# Side-Chain Replacements in a Nanobody Against a Pinctada imbricata Helicase

The target was an ATP-dependent DNA helicase from Pinctada imbricata.

Target sequence: MDDRQMKAQDLALRGHNIVITGQGGTGRTFLIKQLCKDLSKKGTSYAVTSTAGLGATLFGRATTIHKFIGFEDGRHQNNQLLYLIQTDERFLTAKSNILNTDVLIIDEVSMLSSKVLKQIEYVCRGVRKKEKYFGGMQVVLS

Starting nanobody (numbered sequentially, not by an antibody scheme): QVQLVETGGGLVQPGGSLRLSCTASGFPDAFNMMTWYRQAPGKQRELVAVIIMNTDRTNYTDSVRGRFTISRDNTKNMVYLQMNSLKPEDTAVYYCNVTNTTSWGQGTQVTVSS

Here is the predicted structure of the unmutated complex.
């Protein structure tokens, strides 16, 4: 693990929102797995998500970021999706995800549209009822 | 695949206690928490309790706080829900699940009846 990777991991473990950049998918995957081990040792809840379904299998049974928040096919406006997450049984695991995840790791975030990322941020704020970015959930973008 | 098996339900009088067990296999590296849910007759499924698997940090819905305790056996990959001071409104099928899954087990029936 080089000096930049060690710095990124230290910042993530201290609670900072970070963006992990660099070469090679296996290098980023290894760093994310090490981060998850360290977060577990600290008692910090986390979820690893990917933008594409193939990326999800690299972390075992990781899900897409879309499934994490109950996005479906993108048919919902921001306030409608928030309402569904707060009230509808179909979105109950999404509600638990948002309320109980301290650190959200989004792998391959460059494949994610800014509209979807903004919608994720909006629903996190609404579900957690906090005006901080992502409702105070820490975010690690890779 | 994650396999989820809930056990320990039964019939109990108000004020009584039950301990539910959840066995989960195939936990992915991507998530580190487990959640109990319940579904009462004619109602939507609701979140009950959450545990972070490696550290026993927990959270509860307000209606069960102080009465229910979620815990883990680190050596057996099992999660428990200790339910004390049971009330008729706790009657439901109880399910455990992980953050990442959209599938449900059969659940375990808890009936609180005088």
């Amino acid at each position: 693990m080089d000096d930049r990777q060690m710095k990124a991991q230290d910042l993530a473990l201290r609670g900072h929102n970070i963006v992990i950049t660099g070469q090679g998918g296996t290098g980023r995957t290894f760093l994310i797995k090490q981060l998850c081990k360290d977060l577990s040792k600290k008692g910090t809840s986390y979820a690893v998500t990917s933008t594409a379904g193939l990326g999800a299998t690299l972390f075992g049974r990781a899900t897409t970021i879309h499934k994490f928040i109950g996005f479906e096919d993108g048919r919902h406006q921001n306030n409608q999706l928030l309402y569904l997450i707060q009230t509808d049984e179909r979105f109950l695991t999404a509600k638990s995800n948002i309320l109980n995840t301290d650190v959200l790791i989004i792998d391959e975030v460059s494949m994610l549209s800014s509209k979807v990322l903004k919608q994720i941020e909006y629903v996190c704020r609404g579900v957690r009822k906090k005006e901080k970015y992502f409702g105070g959930m820490q975010v690690v973008l890779s | 695949q994650v396999q989820l098996v809930e056990t320990g339900g039964g019939l109990v009088q108000p004020g009584g206690s039950l301990r539910l067990s959840c066995t989960a296999s195939g936990f992915p590296d991507a998530f580190n928490m487990m959640t109990w849910y319940r579904q009462a007759p004619g109602k939507q499924r609701e979140l009950v309790a959450v545990i972070i698997m490696n550290t026993d940090r927990t959270n509860y819905t307000d209606s069960v706080r102080g009465r229910f305790t979620i815990s883990r056996d680190n050596t057996k990959n099992m999660v428990y829900l200790q339910m004390n001071s049971l009330k008729p409104e706790d009657t439901a099928v109880y399910y455990c699940n992980v953050t990442n899954t959209t599938s449900w087990g059969q659940g375990t029936q808890v009936t609180v009846s005088s």

All structures and effects reported here were predicted by a structural model and, though plausible, have not been checked by experiment.

## 1. R57N

Arg57, in CDR2 of the binder, formed a salt bridge with target Asp102 and a hydrogen bond to the backbone of target Gly43. Its replacement by asparagine was superior by the score, and this variant became the incumbent.

Asn57 kept the bond to Gly43 and gave up the salt bridge. Elsewhere, binder Ile52 gained packing against target Gly43 and Thr44, binder Tyr37 gained a hydrogen bond to target Ser96, and binder Phe31 lost its packing on target Ala47. The salt bridge was evidently dispensable, and the shorter, neutral side chain may have let CDR2 settle closer to the target loop.

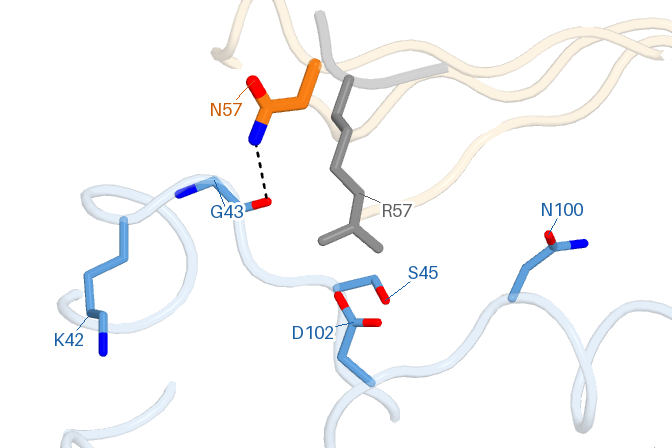
R57N, with the old side chain in gray, the new one in orange, and target Lys42, Gly43, Ser45, Asn100 and Asp102 in blue. Throughout, dashed lines are the polar contacts of just the one model drawn; the text goes by what most predictions agree on, which may be fewer bonds.

## 2. M33H/I52H

Two hydrophobic binder residues became histidine: Met33 in CDR1, which lay against target Ser45, Asn100 and Thr101, and Ile52 in CDR2, which covered target Gly43, Thr44 and Ser45. Computed binding went down sharply, and the incumbent was retained.

The model could no longer place the nanobody with confidence. Flat, polar imidazole rings probably fitted poorly where two aliphatic side chains had met around target Ser45, although the effects of the two replacements could not be separated.

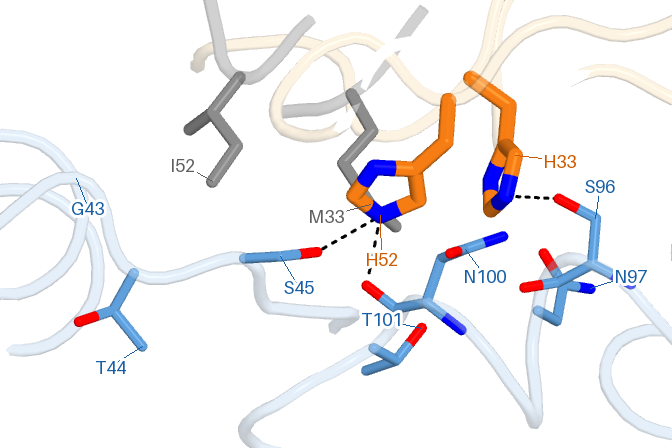
M33H/I52H beside target Gly43, Thr44, Ser45, Asn100 and Thr101.

## 3. D56G

Binder Asp56, a CDR2 residue with no lasting contact with the target, was replaced by glycine. The calculation strongly disfavored the variant, and it was set aside.

No reliable binding arrangement emerged, a result that direct contacts did not explain. One possibility is that glycine, with its greater backbone freedom, loosened the turn that presented binder Thr55 and Asn57 to target Gly43.

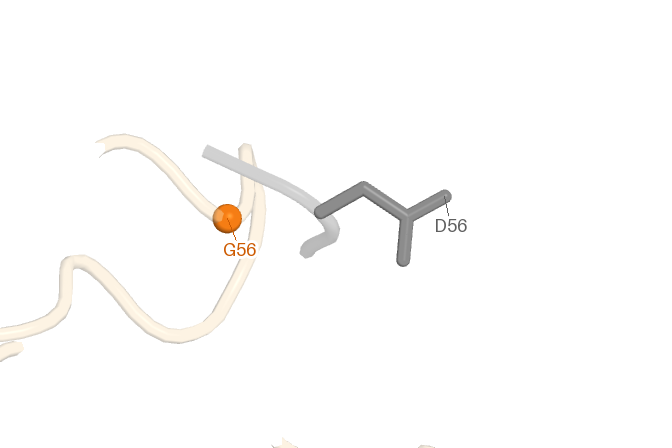
D56G, with no target residue near enough to be drawn.

## 4. A30R/N100Y

In CDR1, binder Ala30 shared a backbone hydrogen bond with target Val48 and rested on target Ala62. In CDR3, binder Asn100 bonded to the backbone of target Arg61 and touched target Thr63. With arginine and tyrosine in their respective places, the variant was far inferior by the score and was not kept.

Arg30 preserved the alanine's contacts, and it also packed against target Phe59 and bonded to that residue's backbone. Tyr100 stayed on Thr63 but lost the bond to Arg61. Binder Pro28, Tyr37 and Trp104 lost interactions with target Arg61, Ser96 and Thr93, respectively. These scattered losses suggest that one or both of the bulkier residues shifted the whole nanobody, at a cost that outweighed the local gains.

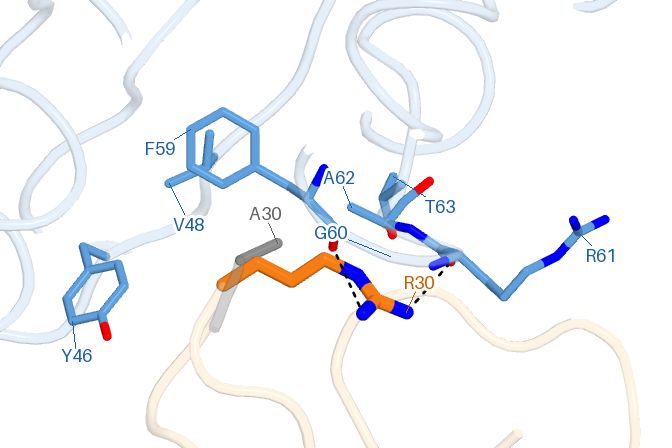
A30R among target Tyr46, Val48, Phe59, Arg61 and Ala62.

## 5. N32D

Binder Asn32 in CDR1 hydrogen-bonded to target Ser40 and to the backbone of target Thr44 and Tyr46, while lying against Ser45 and Tyr46. Exchanging it for aspartate was expected to hurt greatly, so the incumbent stood.

The variant had no dependable position on the target. Aspartate has nearly the shape of asparagine, but its charged side chain cannot donate a hydrogen bond. The site probably needed a donor for a backbone carbonyl, and burying a carboxylate there would have added a desolvation penalty.

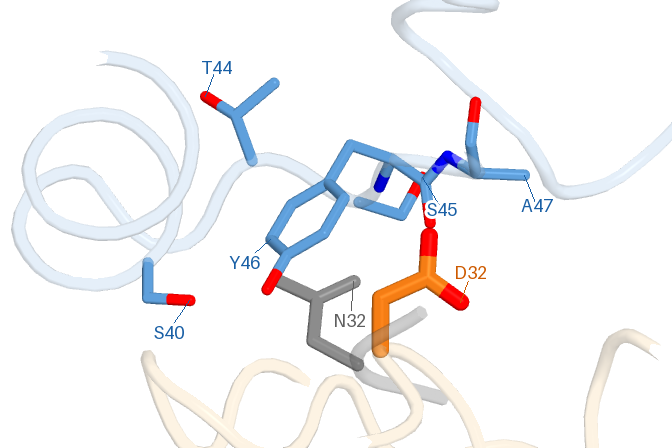
N32D laid onto the incumbent's pose, with target Ser40, Thr44, Ser45, Tyr46 and Ala47.

## 6. M33K

Lysine replaced binder Met33, which contacted target Ser45, Asn100 and Thr101. Computed binding fell steeply, and methionine was retained.

The predicted complex was too uncertain for contacts to be assigned. Lysine is long and flexible like methionine, so its charge, which is costly to remove from water, was the likelier problem. A need for nonpolar packing here would also fit the earlier variant containing His33.

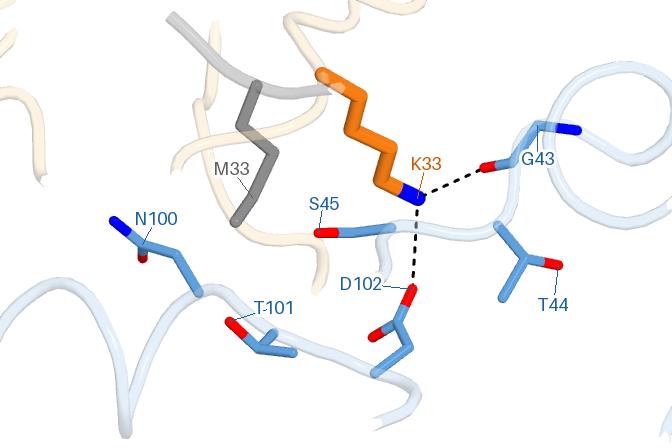
M33K near target Ser45, Asn100, Thr101 and Asp102.

## 7. T35I/N97G

Binder Thr35, at the end of CDR1, only grazed target Ser96, and binder Asn97 in CDR3 only grazed target Thr93. They were changed to isoleucine and glycine, respectively. The pair was strongly favored by the calculation and joined R57N in a new incumbent.

Neither new residue made a persistent target contact, and packing was lost between binder Asn100 and target Thr63 and between binder Trp104 and target Thr93. The contacts therefore did not account for the gain. Removing two polar groups may have made this face easier to bury against the target helix, or the larger and smaller residues may have fitted together better within the nanobody. Neither replacement could be credited alone.

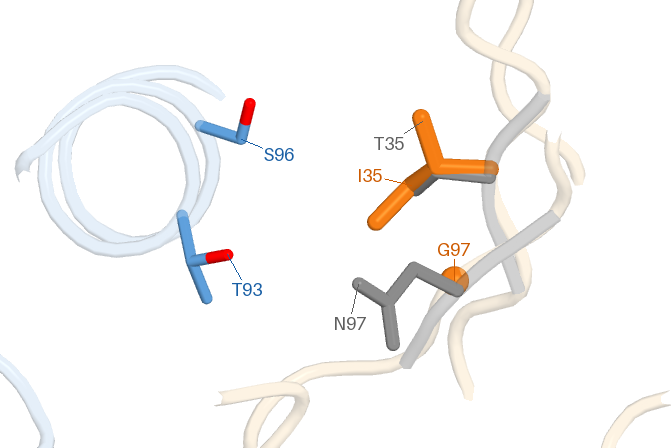
T35I/N97G opposite target Thr93 and Ser96.

## 8. T99Q

In CDR3, binder Thr99 leaned on target Phe68 and hydrogen-bonded through its backbone to target Asn97. Glutamine at this position was inferior by the score and was not carried forward.

Gln99 kept the backbone bond and added hydrogen bonds to target Thr101 and the backbone of target Tyr46, while binder Phe31 gained packing on target Ala47 and Thr63. The contact with Phe68 disappeared, however. New hydrogen bonds largely replace bonds to water, and these may not have compensated for the loss of a compact fit against an aromatic ring.

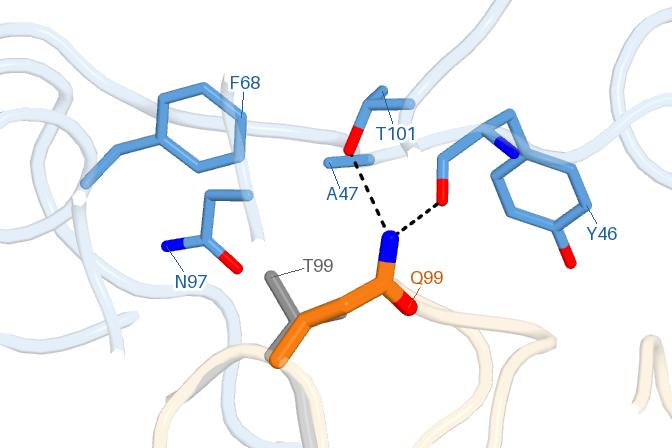
T99Q with target Tyr46, Ala47, Phe68, Asn97 and Thr101.

## 9. N57D

Binder Asn57, which touched target Gly43 and hydrogen-bonded to its backbone, was changed to aspartate. Computed binding dropped by a wide margin, leaving the incumbent in place.

The model found no convincing way to seat this variant. Arginine and asparagine can both donate a hydrogen bond to a backbone carbonyl such as that of Gly43, whereas the aspartate side chain cannot. Repulsion from target Asp102, the former partner of Arg57, may also have contributed.

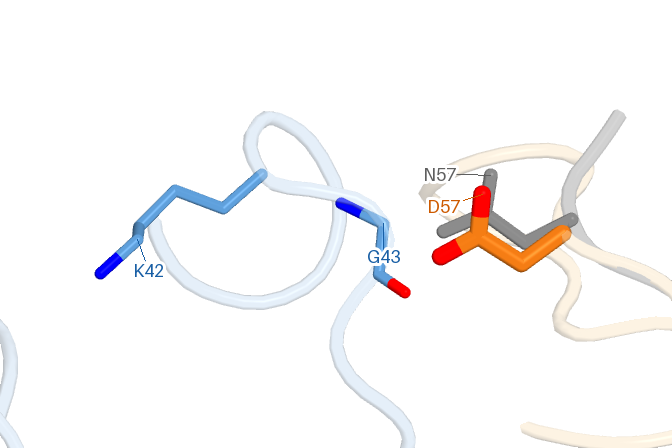
N57D superimposed on the incumbent's pose, next to target Lys42 and Gly43.

## 10. F31L

Leucine took the place of binder Phe31, a CDR1 residue in only faint contact with target Tyr46, Ala47 and Arg61. The replacement was expected to hurt severely and was discarded.

Leu31 packed against Ala47, and binder Ala30 gained a backbone-to-backbone hydrogen bond with target Phe59, but binder Asn32 lost its bond to target Ser40. With both neighbors affected, the phenyl ring may have served mainly to hold CDR1 in shape.

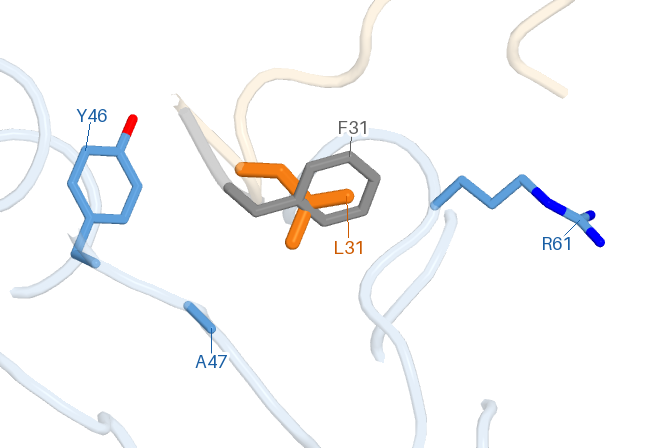
F31L alongside target Tyr46, Ala47 and Arg61.

## 11. N32Y/M33T

Tyrosine replaced binder Asn32, the hydrogen-bonding partner of target Ser40, Thr44 and Tyr46, and threonine replaced binder Met33, which in this incumbent rested on target Asn100. By the score the variant was far inferior, and the incumbent remained.

No well-defined complex was predicted. Tyrosine was probably too large for the amide's site, and threonine may have been too short to reach Asn100. Other replacements at each position had already been strongly disfavored singly, so either could have been responsible.

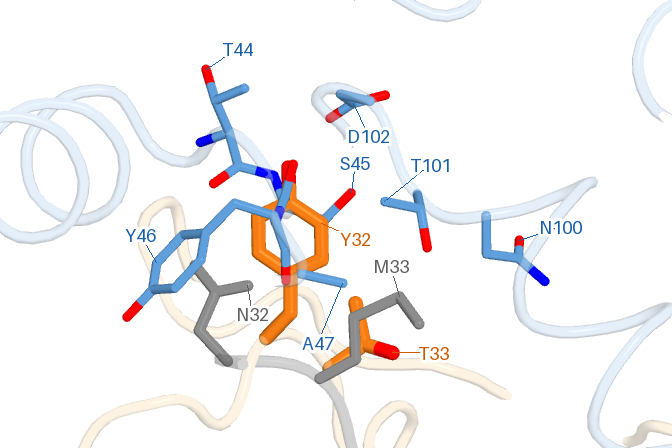
N32Y/M33T laid onto the incumbent's pose, with target Thr44, Ser45, Tyr46 and Asn100.

## 12. D29R

Binder Asp29 in CDR1, whose backbone hydrogen-bonded to target Tyr46, was replaced by arginine. The calculation weighed heavily against this charge reversal, and aspartate stayed.

The nanobody's placement became uncertain. Since arginine could in principle make the same backbone bond, the cause may have been electrostatic: nearby target Arg61 and Lys67 would suit an acidic residue better than a basic one. A change in loop shape was also possible.

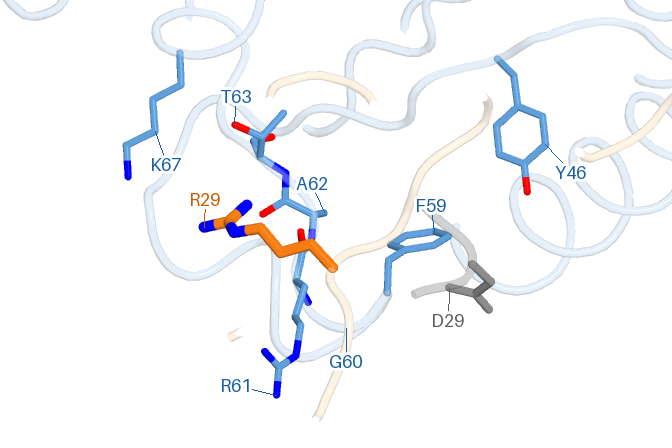
D29R superimposed on the incumbent's pose, near target Tyr46, Phe59, Arg61 and Lys67.

## 13. P28R/N100A

Binder Pro28 in CDR1, which sat against target Gly60 and Arg61, became arginine. Binder Asn100, by now only brushing target Arg61 and Thr63, became alanine. Computed binding went down markedly, and neither replacement was kept.

Arg28 lay against target Phe59 and Gly60 but no longer against Arg61, while Ala100 packed on Thr63. Losing the rigidity of proline and placing a positive charge near Arg61 were plausible causes, though a contribution from Ala100 could not be excluded.

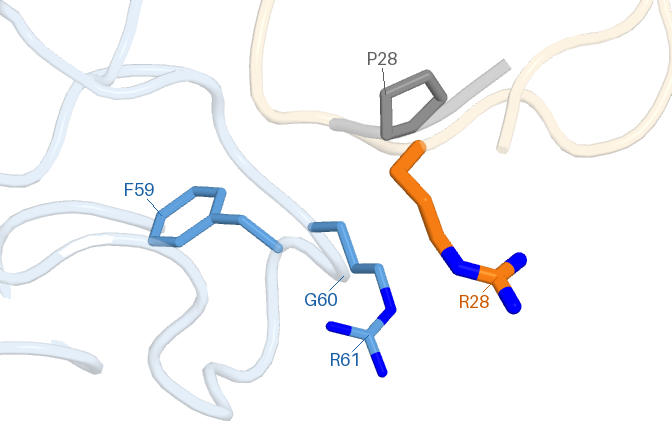
P28R beside target Phe59, Gly60 and Arg61.

## 14. F31I/N32P

Isoleucine replaced binder Phe31, with its marginal contacts to target Tyr46, Ala47 and Arg61, and proline replaced binder Asn32, with its hydrogen bonds to target Ser40, Thr44 and Tyr46. The combination was strongly disfavored by the calculation, and the incumbent was unchanged.

The model offered no trustworthy structure of the complex. Proline lacks the side-chain amide and restricts the backbone, while a branched aliphatic residue at position 31 had already fared badly alone. Both replacements may have disturbed CDR1.

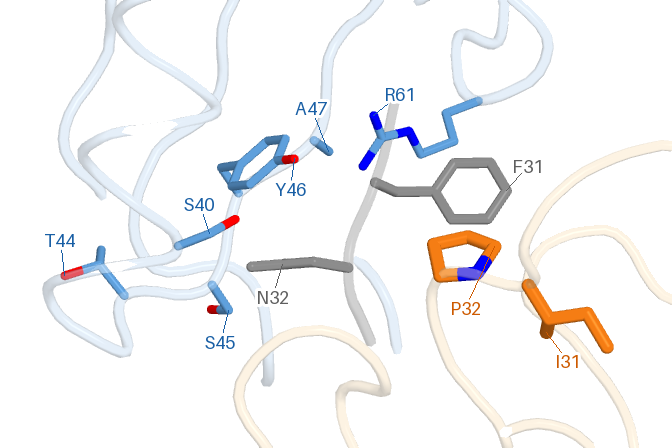
F31I/N32P with target Ser40, Thr44, Tyr46, Ala47 and Arg61.

## 15. I52T/N54G

In CDR2, binder Ile52 spanned target Gly43, Thr44 and Ser45, and binder Asn54 just reached target Ser40. Changing them to threonine and glycine, respectively, left computed binding about level, and the incumbent was retained.

Thr52 packed only against Ser45, and Gly54 remained at the fringe of Ser40. The wider reach of isoleucine and the side chain of Asn54 thus appeared nonessential, unless one replacement offset the other.

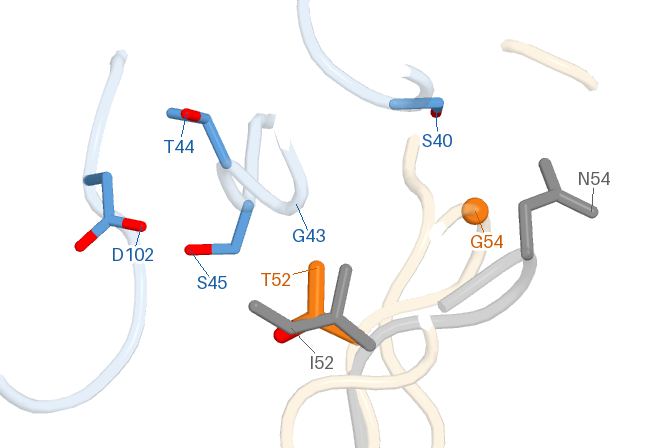
I52T/N54G facing target Ser40, Gly43, Thr44 and Ser45.

## The final design and the target's preferences

The best design was variant 7, carrying T35I/R57N/N97G, and it was far superior to the starting nanobody by the score.

Final sequence: QVQLVETGGGLVQPGGSLRLSCTASGFPDAFNMMIWYRQAPGKQRELVAVIIMNTDNTNYTDSVRGRFTISRDNTKNMVYLQMNSLKPEDTAVYYCGVTNTTSWGQGTQVTVSS

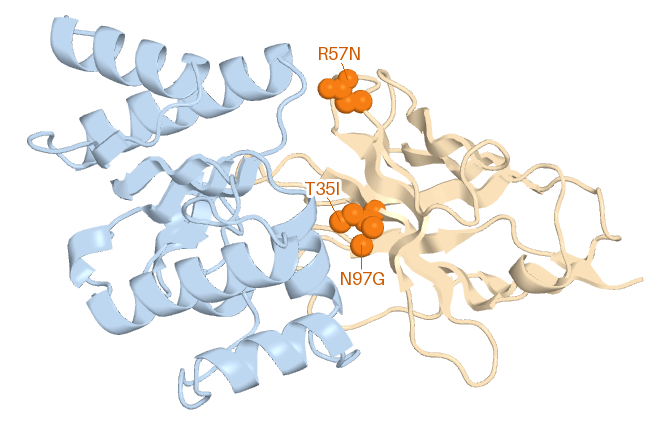
The final complex, with the target in pale blue, the binder in pale orange, and the side chains changed by T35I/R57N/N97G as orange spheres.

In the confidently predicted final interface, CDR1 met the target strand running from Tyr46 to Val48 and its neighboring loops. Binder Asp29 and Ala30 supplied backbone hydrogen bonds, and Asn32 bonded to target Ser40, Thr44 and Tyr46. The predictions favored leaving this stretch of the binder intact, with proline at 28, an acid at 29, a small residue at 30, an aromatic ring at 31, a neutral amide at 32 and methionine at 33, although positions 28 and 30 were changed only alongside other replacements.

At the target's Gly43 loop, the predictions favored a short, neutral hydrogen-bond donor at binder position 57, with aspartate rather than glycine at 56 and some latitude at 52 and 54. Against target Phe68, compact Thr99 was preferred to glutamine. Binder Tyr37 and Arg45, never varied, held target Glu89, Leu92 and Ser96 through packing, a hydrogen bond and a salt bridge. Beside that patch, binder Ile35 and Gly97 together were much preferred to the original polar pair.

The calculation argued against positive charge in CDR1, carboxylates in place of the amides that bonded to target backbone, and added bulk at closely fitted positions. Extra contacts did not ensure better predicted binding, and residues that scarcely met the target could move it greatly in either direction.